Antibody variants against janus-A

Let us begin with a tryptophan. It sits in a loop of our target, sex-regulated protein janus-A from Endopterygota, just ahead of a helix and surrounded by acidic residues. Our binder is an antibody Fv, and every structure and outcome we discuss comes from computation, with none measured in the laboratory.

Here is the target: MLKAAAAALYRKNSNFLQGLRLLHKMSDQDLAKIPLVDIDEEGIFKYILIRVTGKETADGTEPSKLVVRGYADCEWHADIYERTQGTIKGTGLDTECLGGGRIEHNPEKKYLKVYGHSTGYGKADHAESKRVLLTKYKNYEIETSDEGY

Here is the starting design: VH: DVQLQESGPSLVKPSQTLSLTCSVTGDSEPDDAWSWIRKFPGNRLEYMGYVDYEGETYYNPSLKSRISITRDTSKNQYYLDLNSVTTEDTATYYCANGSFSYWGQGTLVTVSA VL: DIVLTQSPATLSVTPGNSVSLSCRASQSVNVSLHWYQQKSHESPRLLIKFASLLESGIPSRFSGSGSGTDFTLSINSVETEDFGMYFCQQRYNKLKTFGGGTKLEIK

In silico complex, binder last:
């Protein structure tokens, strides 16, 4: 009585799962457009580490990546976060500030230093920030410090 | 969202201290700052200064001898004191956050004998 | 002090037409130039941040461009709700300064 109906339901569920995979692919492409690193080309400035998260997949996970943002024109860590949220608004992606600190960027020496903390957002995991920075600054010496301000 | 509301007297006599309060409600971002801005008759805007999340202040040099910006973080309130006012201090006074994405409604303060 | 000079002082436009408003800084402010609208009896409203980033809730007919000393706010197909004052502001220095404003009015 139900074997043919069950097979039809199974086939329809298979097409539904393919549609979900296509939706996940589109969400992953929105996330892929977000640059991993956007920092000023030189100087000492505040920075934040941000998790950017896409829509939940069918397996119950949310795709995400860590991004680094820092700008001399942002006097406060909250300015950096608001500016970053403005650049990704309308994508459907979520953000979470994972902490902050400061970056010293010396392009002549191919050197970056990542240190300090944000009073309100907390100290970023500077080792993670270094890993992200290396995706753009591959031949740089990148120092991290859990000390300093 | 974040809402800001200025409060204080609408009339102050010359030589007195103008005192205003900015009350902040909602989920403000940590590591923000709170600014005071005034608009004179004739549509001229003047930045007055800020107090930030660490309690550090900055004051417009033209006001530095007369201005004080303070805070009570337990009340989420931010205060402007402007000493020795003259009729030239008649303006609409606004508070705003550090990125100026949120502003209070403004309060007109008239300095008159 | 960084002086911001806005031009024109008044701009008359028929709804549906497009306009551009100018802001010139006395020295470079990189991209730390921001645009505000203020209608009568209202608070300033942030439109554009960092020269070209549209603030949340602002219609896409608003756009900004420029860097350094020369900046432009553009409004495509002006609507009746757009009339009012427009100010530029620099935040490059701790002493934020504003332009003198451009009044956008119906022609």
């Amino acid at each position: 009585m139900l074997k043919a109906a069950a097979a039809a339901l199974y086939r329809k569920n298979s097409n539904f799962l393919q549609g979900l995979r296509l939706l996940h692919k589109m969400s992953d492409q929105d996330l892929a457009k977000i640059p991993l690193v956007d920092i000023d080309e030189e100087g000492i400035f505040k920075y934040i580490l941000i998790r950017v998260t896409g829509k939940e997949t069918a397996d119950g996970t949310e795709p995400s990546k860590l991004v680094v943002r820092g700008y001399a024109d942002c006097e406060w860590h909250a300015d950096i976060y608001e500016r970053t949220q403005g650049t990704i608004k309308g994508t459907g992606l979520d953000t979470e500030c994972l902490g902050g600190g400061r970056i010293e960027h010396n392009p002549e020496k191919k050197y970056l230093k990542v240190y300090g903390h944000s009073t309100g957002y907390g100290k970023a995991d500077h080792a993670e920030s270094k890993r992200v920075l290396l995706t753009k600054y591959k031949n740089y010496e990148i120092e991290t410090s859990d000390e300093g301000y | 969202d974040v809402q800001l509301q200025e409060s204080g007297p609408s009339l102050v006599k010359p030589s007195q201290t103008l005192s205003l309060t900015c009350s902040v409600t909602g989920d403000s971002e940590p590591d923000d700052a709170w600014s005071w801005i005034r608009k004179f008759p004739g549509n001229r805007l003047e930045y007055m200064g800020y107090v930030d999340y660490e309690g550090e202040t900055y004051y417009n040099p033209s006001l530095k001898s007369r201005i004080s910006i303070t805070r009570d973080t337990s009340k989420n309130q931010y205060y402007l004191d402007l000493n020795s006012v003259t009729t030239e201090d008649t303006a609409t006074y606004y508070c705003a956050n550090g990125s100026f994405s949120y502003w209070g409604q403004g309060t007109l303060v008239t300095v008159s004998a | 002090d960084i002086v911001l000079t806005q031009s024109p002082a008044t701009l008359s436009v028929t709804p549906g037409n497009s306009v551009s408003l100018s802001c010139r800084a006395s020295q470079s402010v990189n991209v730390s130039l921001h645009w505000y609208q203020q209608k009568s009896h209202e608070s300033p409203r942030l439109l554009i941040k960092f020269a070209s980033l549209l603030e949340s809730g602002i219609p896409s007919r608003f756009s900004g461009s420029g860097s350094g000393t020369d900046f432009t706010l553009s409004i495509n197909s002006v609507e009746t709700e757009d009339f009012g004052m427009y100010f530029c502001q620099q935040r490059y220095n701790k002493l934020k300064t504003f332009g003198g404003g451009t009044k956008l009015e119906i022609k």

Numbering runs sequentially along each chain, without antibody conventions. Binder residues carry the prefix VH or VL, and all others, like our tryptophan, W76, belong to the target. Each variant is compared with the parent, the best design up to that point.

1. We start with VH D31N, VH Y50D and VL F50Y. In CDR-H1, VH D31 hydrogen-bonds to H77, S118 and the G120 backbone; VH Y50 rests against W76, and VL F50 against C74 and R83. Predicted binding is greatly reduced, and we keep the starting design. The model cannot place this variant reliably. Losing the aspartate's charge or putting a carboxylate beside the tryptophan could be responsible, but we cannot separate the substitutions.

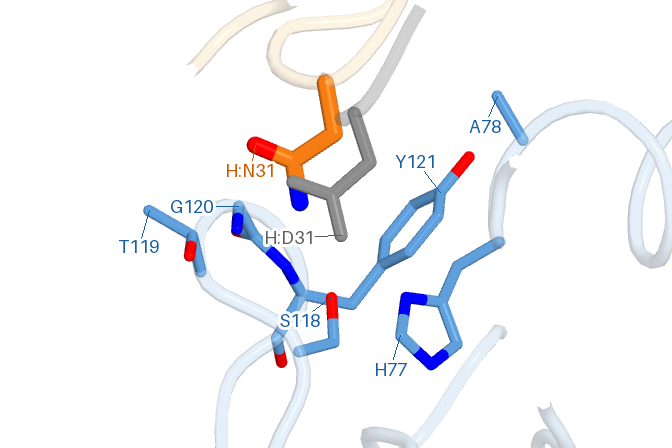
VH D31N is overlaid on the parent's pose near H77, S118 and G120, with the old side chain gray, the new one orange and target residues blue. Throughout, dashed lines are the polar contacts of just the one model drawn; some don't hold up in repeat predictions, and the text doesn't count them.

2. Next come VH G98A, VL V31E and VL F50L. VH G98, in CDR-H3, grazes W76 and D79, VL V31 grazes D73 and R83, and VL F50 lies against C74 and R83. The variant is far less likely to bind, by the model, so the parent stays. No dependable pose emerges. Perhaps the glutamate is repelled by D73, or leucine cannot replace a flat ring.

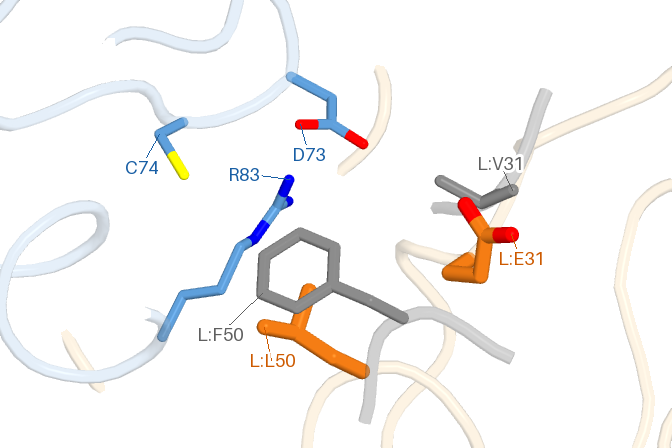
VL F50L and VL V31E are shown with D73, C74 and R83.

3. Now take VH Y53Q, VH G98L and VL S56E. VH Y53, in CDR-H2, hydrogen-bonds to K46 and leans on W76 and T119. VH G98 lightly meets W76 and D79, and VL S56 touches K89. The predicted effect is strongly negative, and the set is dropped. With the placement uncertain, we can only suspect that the aromatic ring is missed or that leucine crowds the glycine's space.

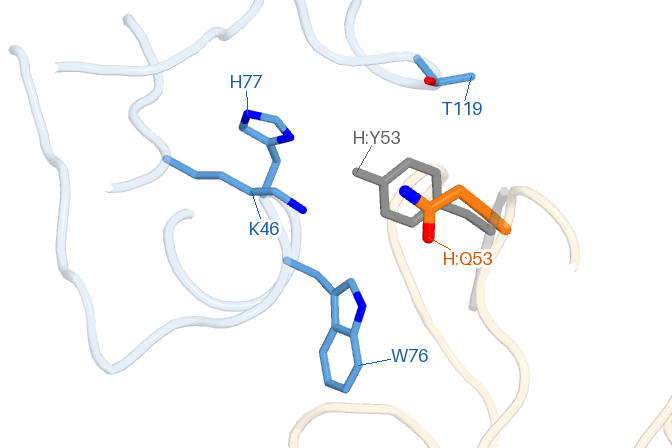
VH Y53Q is overlaid on the parent's pose beside K46, W76 and T119.

4. This variant combines VH D31Q, VH D52M and VL L53D. VH D31 bonds to H77, S118 and G120, VH D52 lies against W76, and VL L53, in CDR-L2, contacts T87. Together they are expected to hurt badly, and none is kept. There is no trustworthy complex to inspect. Glutamine may overreach the short aspartate's partners, while VL D53 puts charge where a hydrophobic side chain meets the helix.

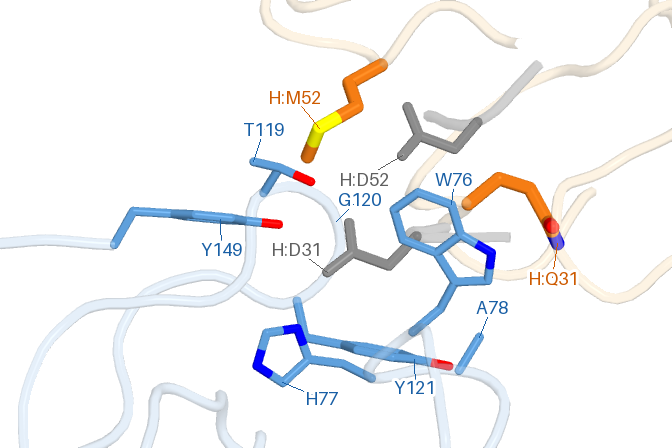
VH D31Q and VH D52M appear with W76, H77, T119 and G120.

5. Consider VH Y50H, VH S101G and VL S56T. The original residues, in that order, rest on W76, hydrogen-bond to E82 and touch K89. The result is far inferior by the score, leaving the parent in place. The pose is unresolved. Glycine removes the hydroxyl available to E82, and histidine is a more polar neighbor for W76; either might matter.

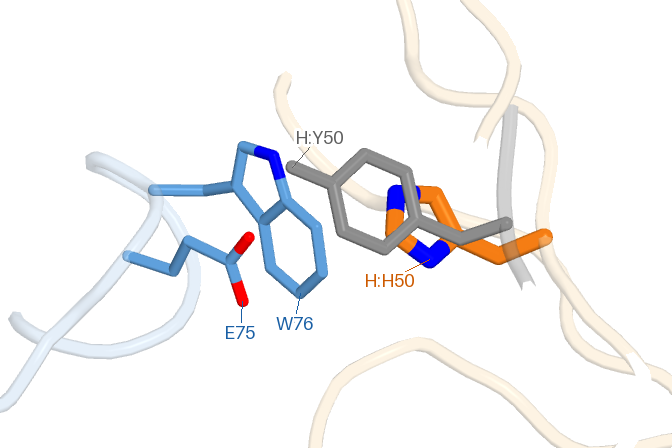
VH Y50H is shown beside E75 and W76.

6. Here we make VH Y50N, VH Y53W and VL L54R. Both tyrosines contact W76, with VH Y53 also reaching K46 and T119, while VL L54 only brushes K89. Predicted binding falls steeply, and we discard the variant. The model finds no convincing arrangement. Asparagine offers W76 little nonpolar surface, and tryptophan may be too bulky for the tyrosine's place.

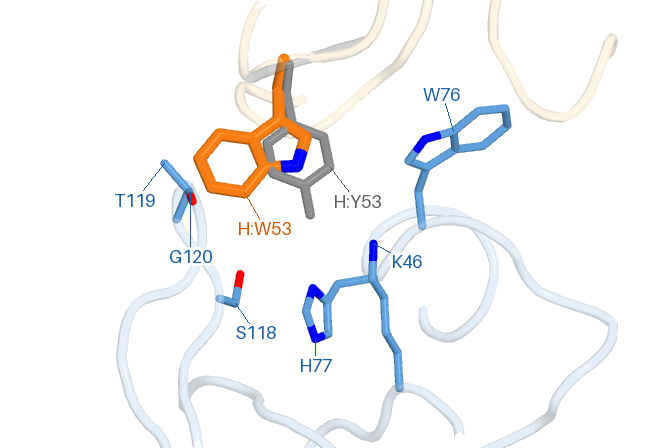
VH Y53W is overlaid on the parent's pose near K46, W76 and T119.

7. We turn to VH D31E, VH Y50K and VL S56R. VH D31 holds its hydrogen bonds to H77, S118 and G120, VH Y50 adjoins W76, and VL S56 adjoins K89. By the model, binding becomes much less likely, so the parent stands. No reliable pose is available. Glutamate keeps the charge but lengthens the reach, and the new basic residues may sit poorly beside W76 and K89.

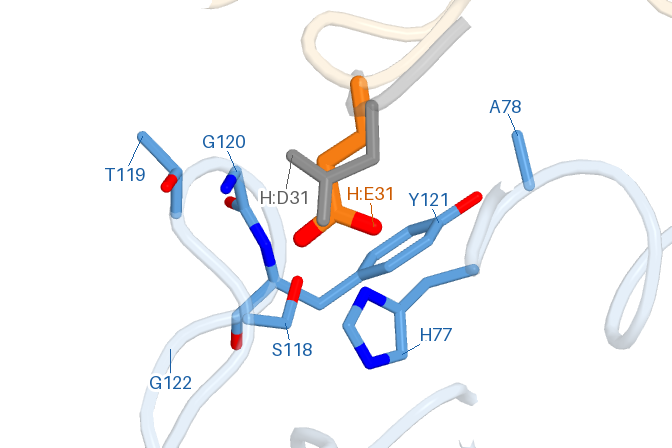
VH D31E is overlaid on the parent's pose with H77, S118, G120 and Y121.

8. The substitutions here are VH E54L, VL L53T and VL Y92F. VH E54 hydrogen-bonds to T119, VL L53 rests on T87, and VL Y92, in CDR-L3, skims D73. The predicted effect is large and negative, and we carry nothing forward. The docking is uncertain. Leucine cannot make the glutamate's hydrogen bond and threonine offers less hydrophobic surface, both plausible costs.

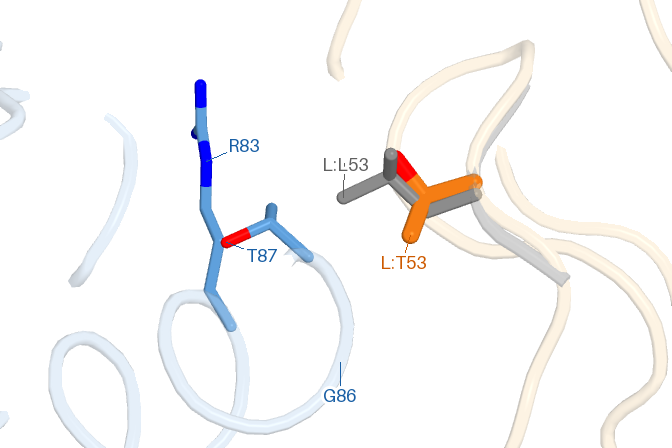
VL L53T is overlaid on the parent's pose beside R83, G86 and T87.

9. Now we have VH E29L, VL L54E and VL R91Y. VH E29 contacts Y81 and hydrogen-bonds to Y121. VL L54 brushes K89, and VL R91 sits at the edge of D73 and D79. This set is expected to hurt severely and is left behind. Lacking a credible pose, we can only guess that removing a positive charge near two aspartates is costly.

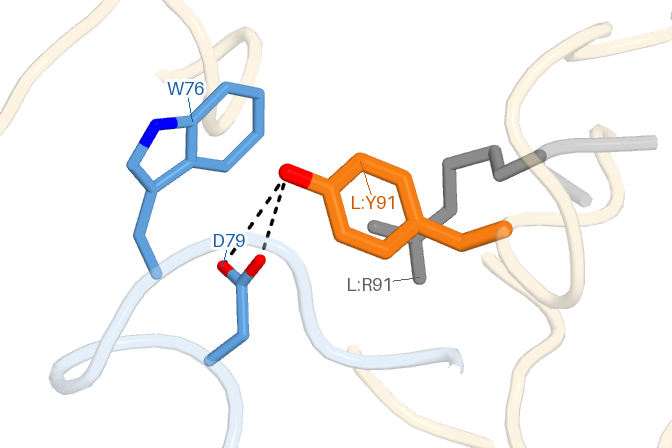
VL R91Y is drawn with W76 and D79.

10. This variant carries VL V31H, VL K49Y and VL L53W. VL V31 lightly touches D73 and R83, the framework residue VL K49 grazes E82 and G86, and VL L53 meets T87. Predicted binding is sharply reduced, so we stay with the parent. The model does not settle on a complex. Three rings may crowd the helix, and E82 loses a positive neighbor.

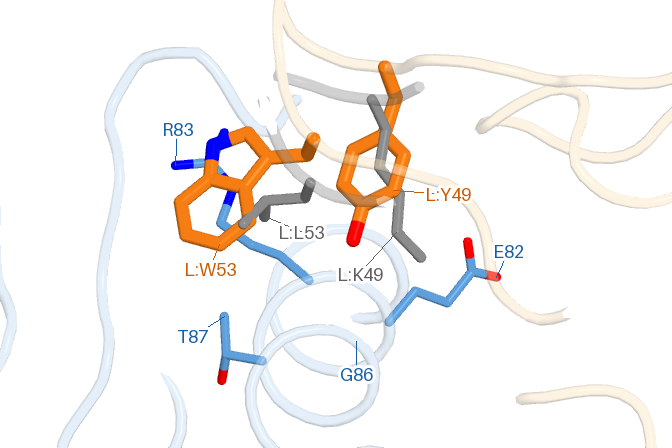
VL L53W and VL K49Y appear with E82, R83, G86 and T87.

11. Next are VH A33G, VL N30R and VL V31I. VH A33 lies against W76. In CDR-L1, VL N30 only skims D73, and VL V31 skims D73 and R83. Predicted binding is improved, and this variant becomes the parent. VL R30 forms a salt bridge with D40, despite approaching the positive R83. VL I31 settles against R83, while VH G33 keeps only faint contact with W76. The pose also shifts: VH Y53 and VH E54 reach Y149, VH D31 trades its backbone hydrogen bond from G120 to T119, and VH E29 loses its bond to Y121. Arginine's reach and isoleucine's extra carbon plausibly help, though no single substitution can be credited.

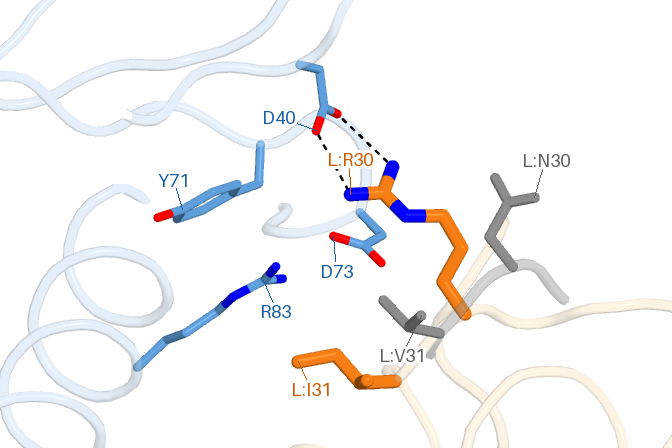
VL N30R and VL V31I are shown with D40, Y71, D73 and R83.

12. On that parent we try VH E29L, VH P30V and VL Y92R. VH E29 now has no consistent partner, VH P30 rests on G120 and Y121, and VL Y92 lies against D73. The variant is inferior by the score and is set aside. VH L29 still finds no steady partner, VH V30 keeps the proline's contacts, and VL R92 hardly meets D73. Elsewhere, VH Y53 loses Y149, although VH Y50 gains contacts with E75 and W76. The contacts give a mixed account, but a ring may suit D73 better than arginine does from this position.

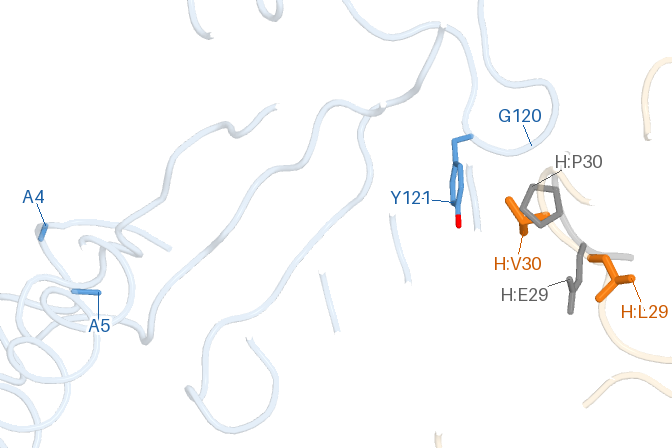
VH P30V and VH E29L are drawn with A4, A5, G120 and Y121.

13. Now consider VH Y50L, VL L53I and VL Y92F. In the parent, VH Y50 only brushes E75, VL L53 lies against R83 and G86, and VL Y92 against D73. The predicted effect is positive, and all three go forward in a new parent. VH L50 nestles against W76, while VL I53 and VL F92 keep their predecessors' partners. New salt bridges join VH E54 to R102 and VL R91 to E75, though VH D31 no longer leans on H77. Leucine may suit the tryptophan better than the polar or charged replacements we saw, but the credit is shared. VL Y92F also appears in variant 8, with different companions and another parent, so its own effect is unknown.

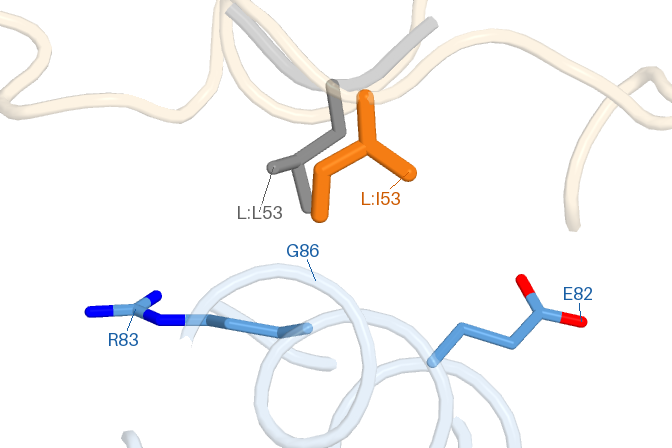
VL L53I is shown beside E82, R83 and G86.

14. We move to VH D52N, VH Y53R and VL F50V. VH D52 contacts W76, VH Y53 spans W76 and Y149, and VL F50 covers C74, D79 and R83. The model rates this variant far less likely to bind, and the parent is retained. Its placement is unreliable. Giving up two well-seated aromatic rings is a likely cause.

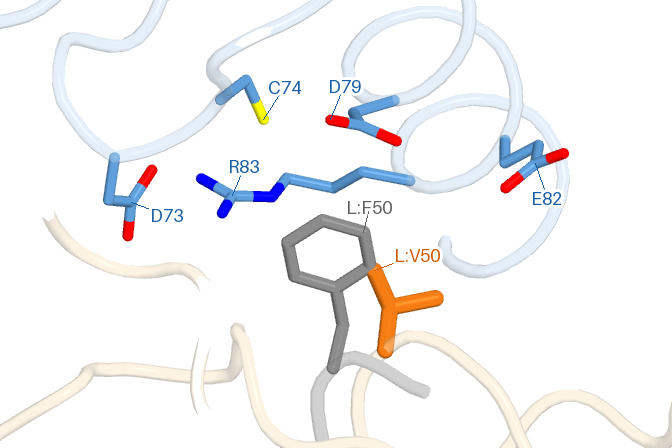
VL F50V appears with C74, D79 and R83.

15. Here the substitutions are VH Y53E, VL I31T and VL S32G. VH Y53 rests on W76 and Y149, VL I31 on R83, and VL S32 hydrogen-bonds to D73. Predicted binding drops a long way, so we keep the parent. VH E53 contacts T119 instead of the two aromatics, VL T31 scarcely reaches R83, and VL G32 loses the hydrogen bond. The salt bridges from VH E54 to R102 and VL R91 to E75 also vanish. Smaller side chains probably loosen both halves of the interface.

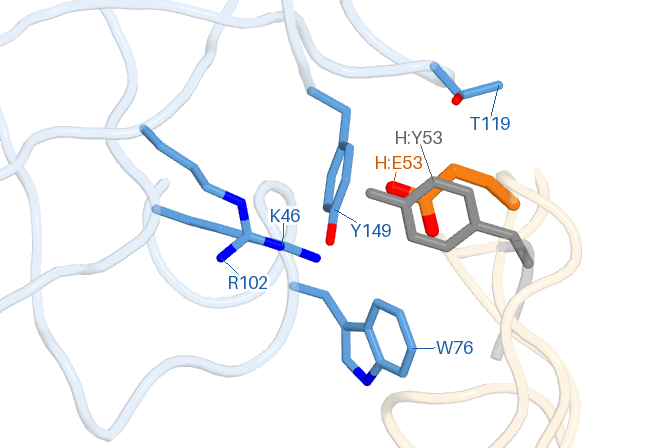
VH Y53E is drawn with W76, R102, T119 and Y149.

16. Take VH D31Q, VL F50E and VL F92K. VH D31 hydrogen-bonds to S118 and touches T119, VL F50 covers C74, D79 and R83, and VL F92 lies against D73. These are expected to hurt greatly, and the parent remains. No firm pose results. Charged side chains replace two rings, and the glutamate would sit near D79, where repulsion seems likely.

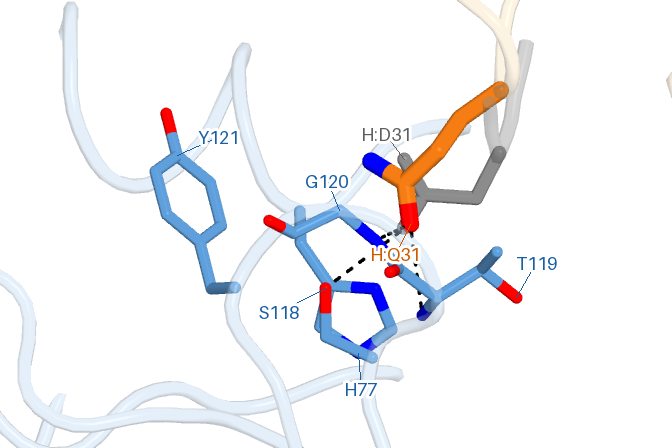
VH D31Q is shown with H77, S118, T119 and G120.

The best design overall is variant 13, far superior to the start by the score and with a confidently predicted interface. It carries VH A33G and VH Y50L, with VL N30R, VL V31I, VL L53I and VL Y92F.

Here is its sequence: VH: DVQLQESGPSLVKPSQTLSLTCSVTGDSEPDDGWSWIRKFPGNRLEYMGLVDYEGETYYNPSLKSRISITRDTSKNQYYLDLNSVTTEDTATYYCANGSFSYWGQGTLVTVSA VL: DIVLTQSPATLSVTPGNSVSLSCRASQSVRISLHWYQQKSHESPRLLIKFASILESGIPSRFSGSGSGTDFTLSINSVETEDFGMYFCQQRFNKLKTFGGGTKLEIK

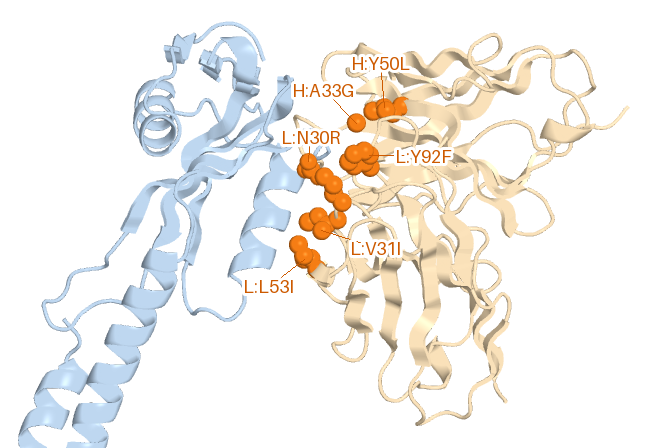
The final complex shows the target in pale blue, the binder in pale orange and the side chains that differ from the start as orange spheres.

So what does this target want? Because the substitutions come in threes, our position-by-position answers are inferences. Around W76, the predictions favor leucine at VH L50, the short side chain of VH D52 and the ring of VH Y53, which also reaches Y149. VH G98 adds a backbone hydrogen bond to W76 and may need to stay small. Nearby, VH P30 and the short aspartate VH D31 fit the loop from S118 to G120, and VH E54 supplies a negative charge for R102.

Across the acidic face, the predictions favor well-placed positive charges: VL R30 for D40 and D73, VL K49 for E82, VL R91 for E75 and D79, and VL K96 for E75. D73 also takes a hydroxyl from VL S32 and a ring from VL F92, while R83 is flanked by the hydrophobic VL I31, VL F50 and VL I53. The predictions disfavor sets that replace VH D31, VH Y53 or VL F50, put polar or charged residues in place of VH L50 or VL I53, or swap the ring of VL F92 for a basic side chain.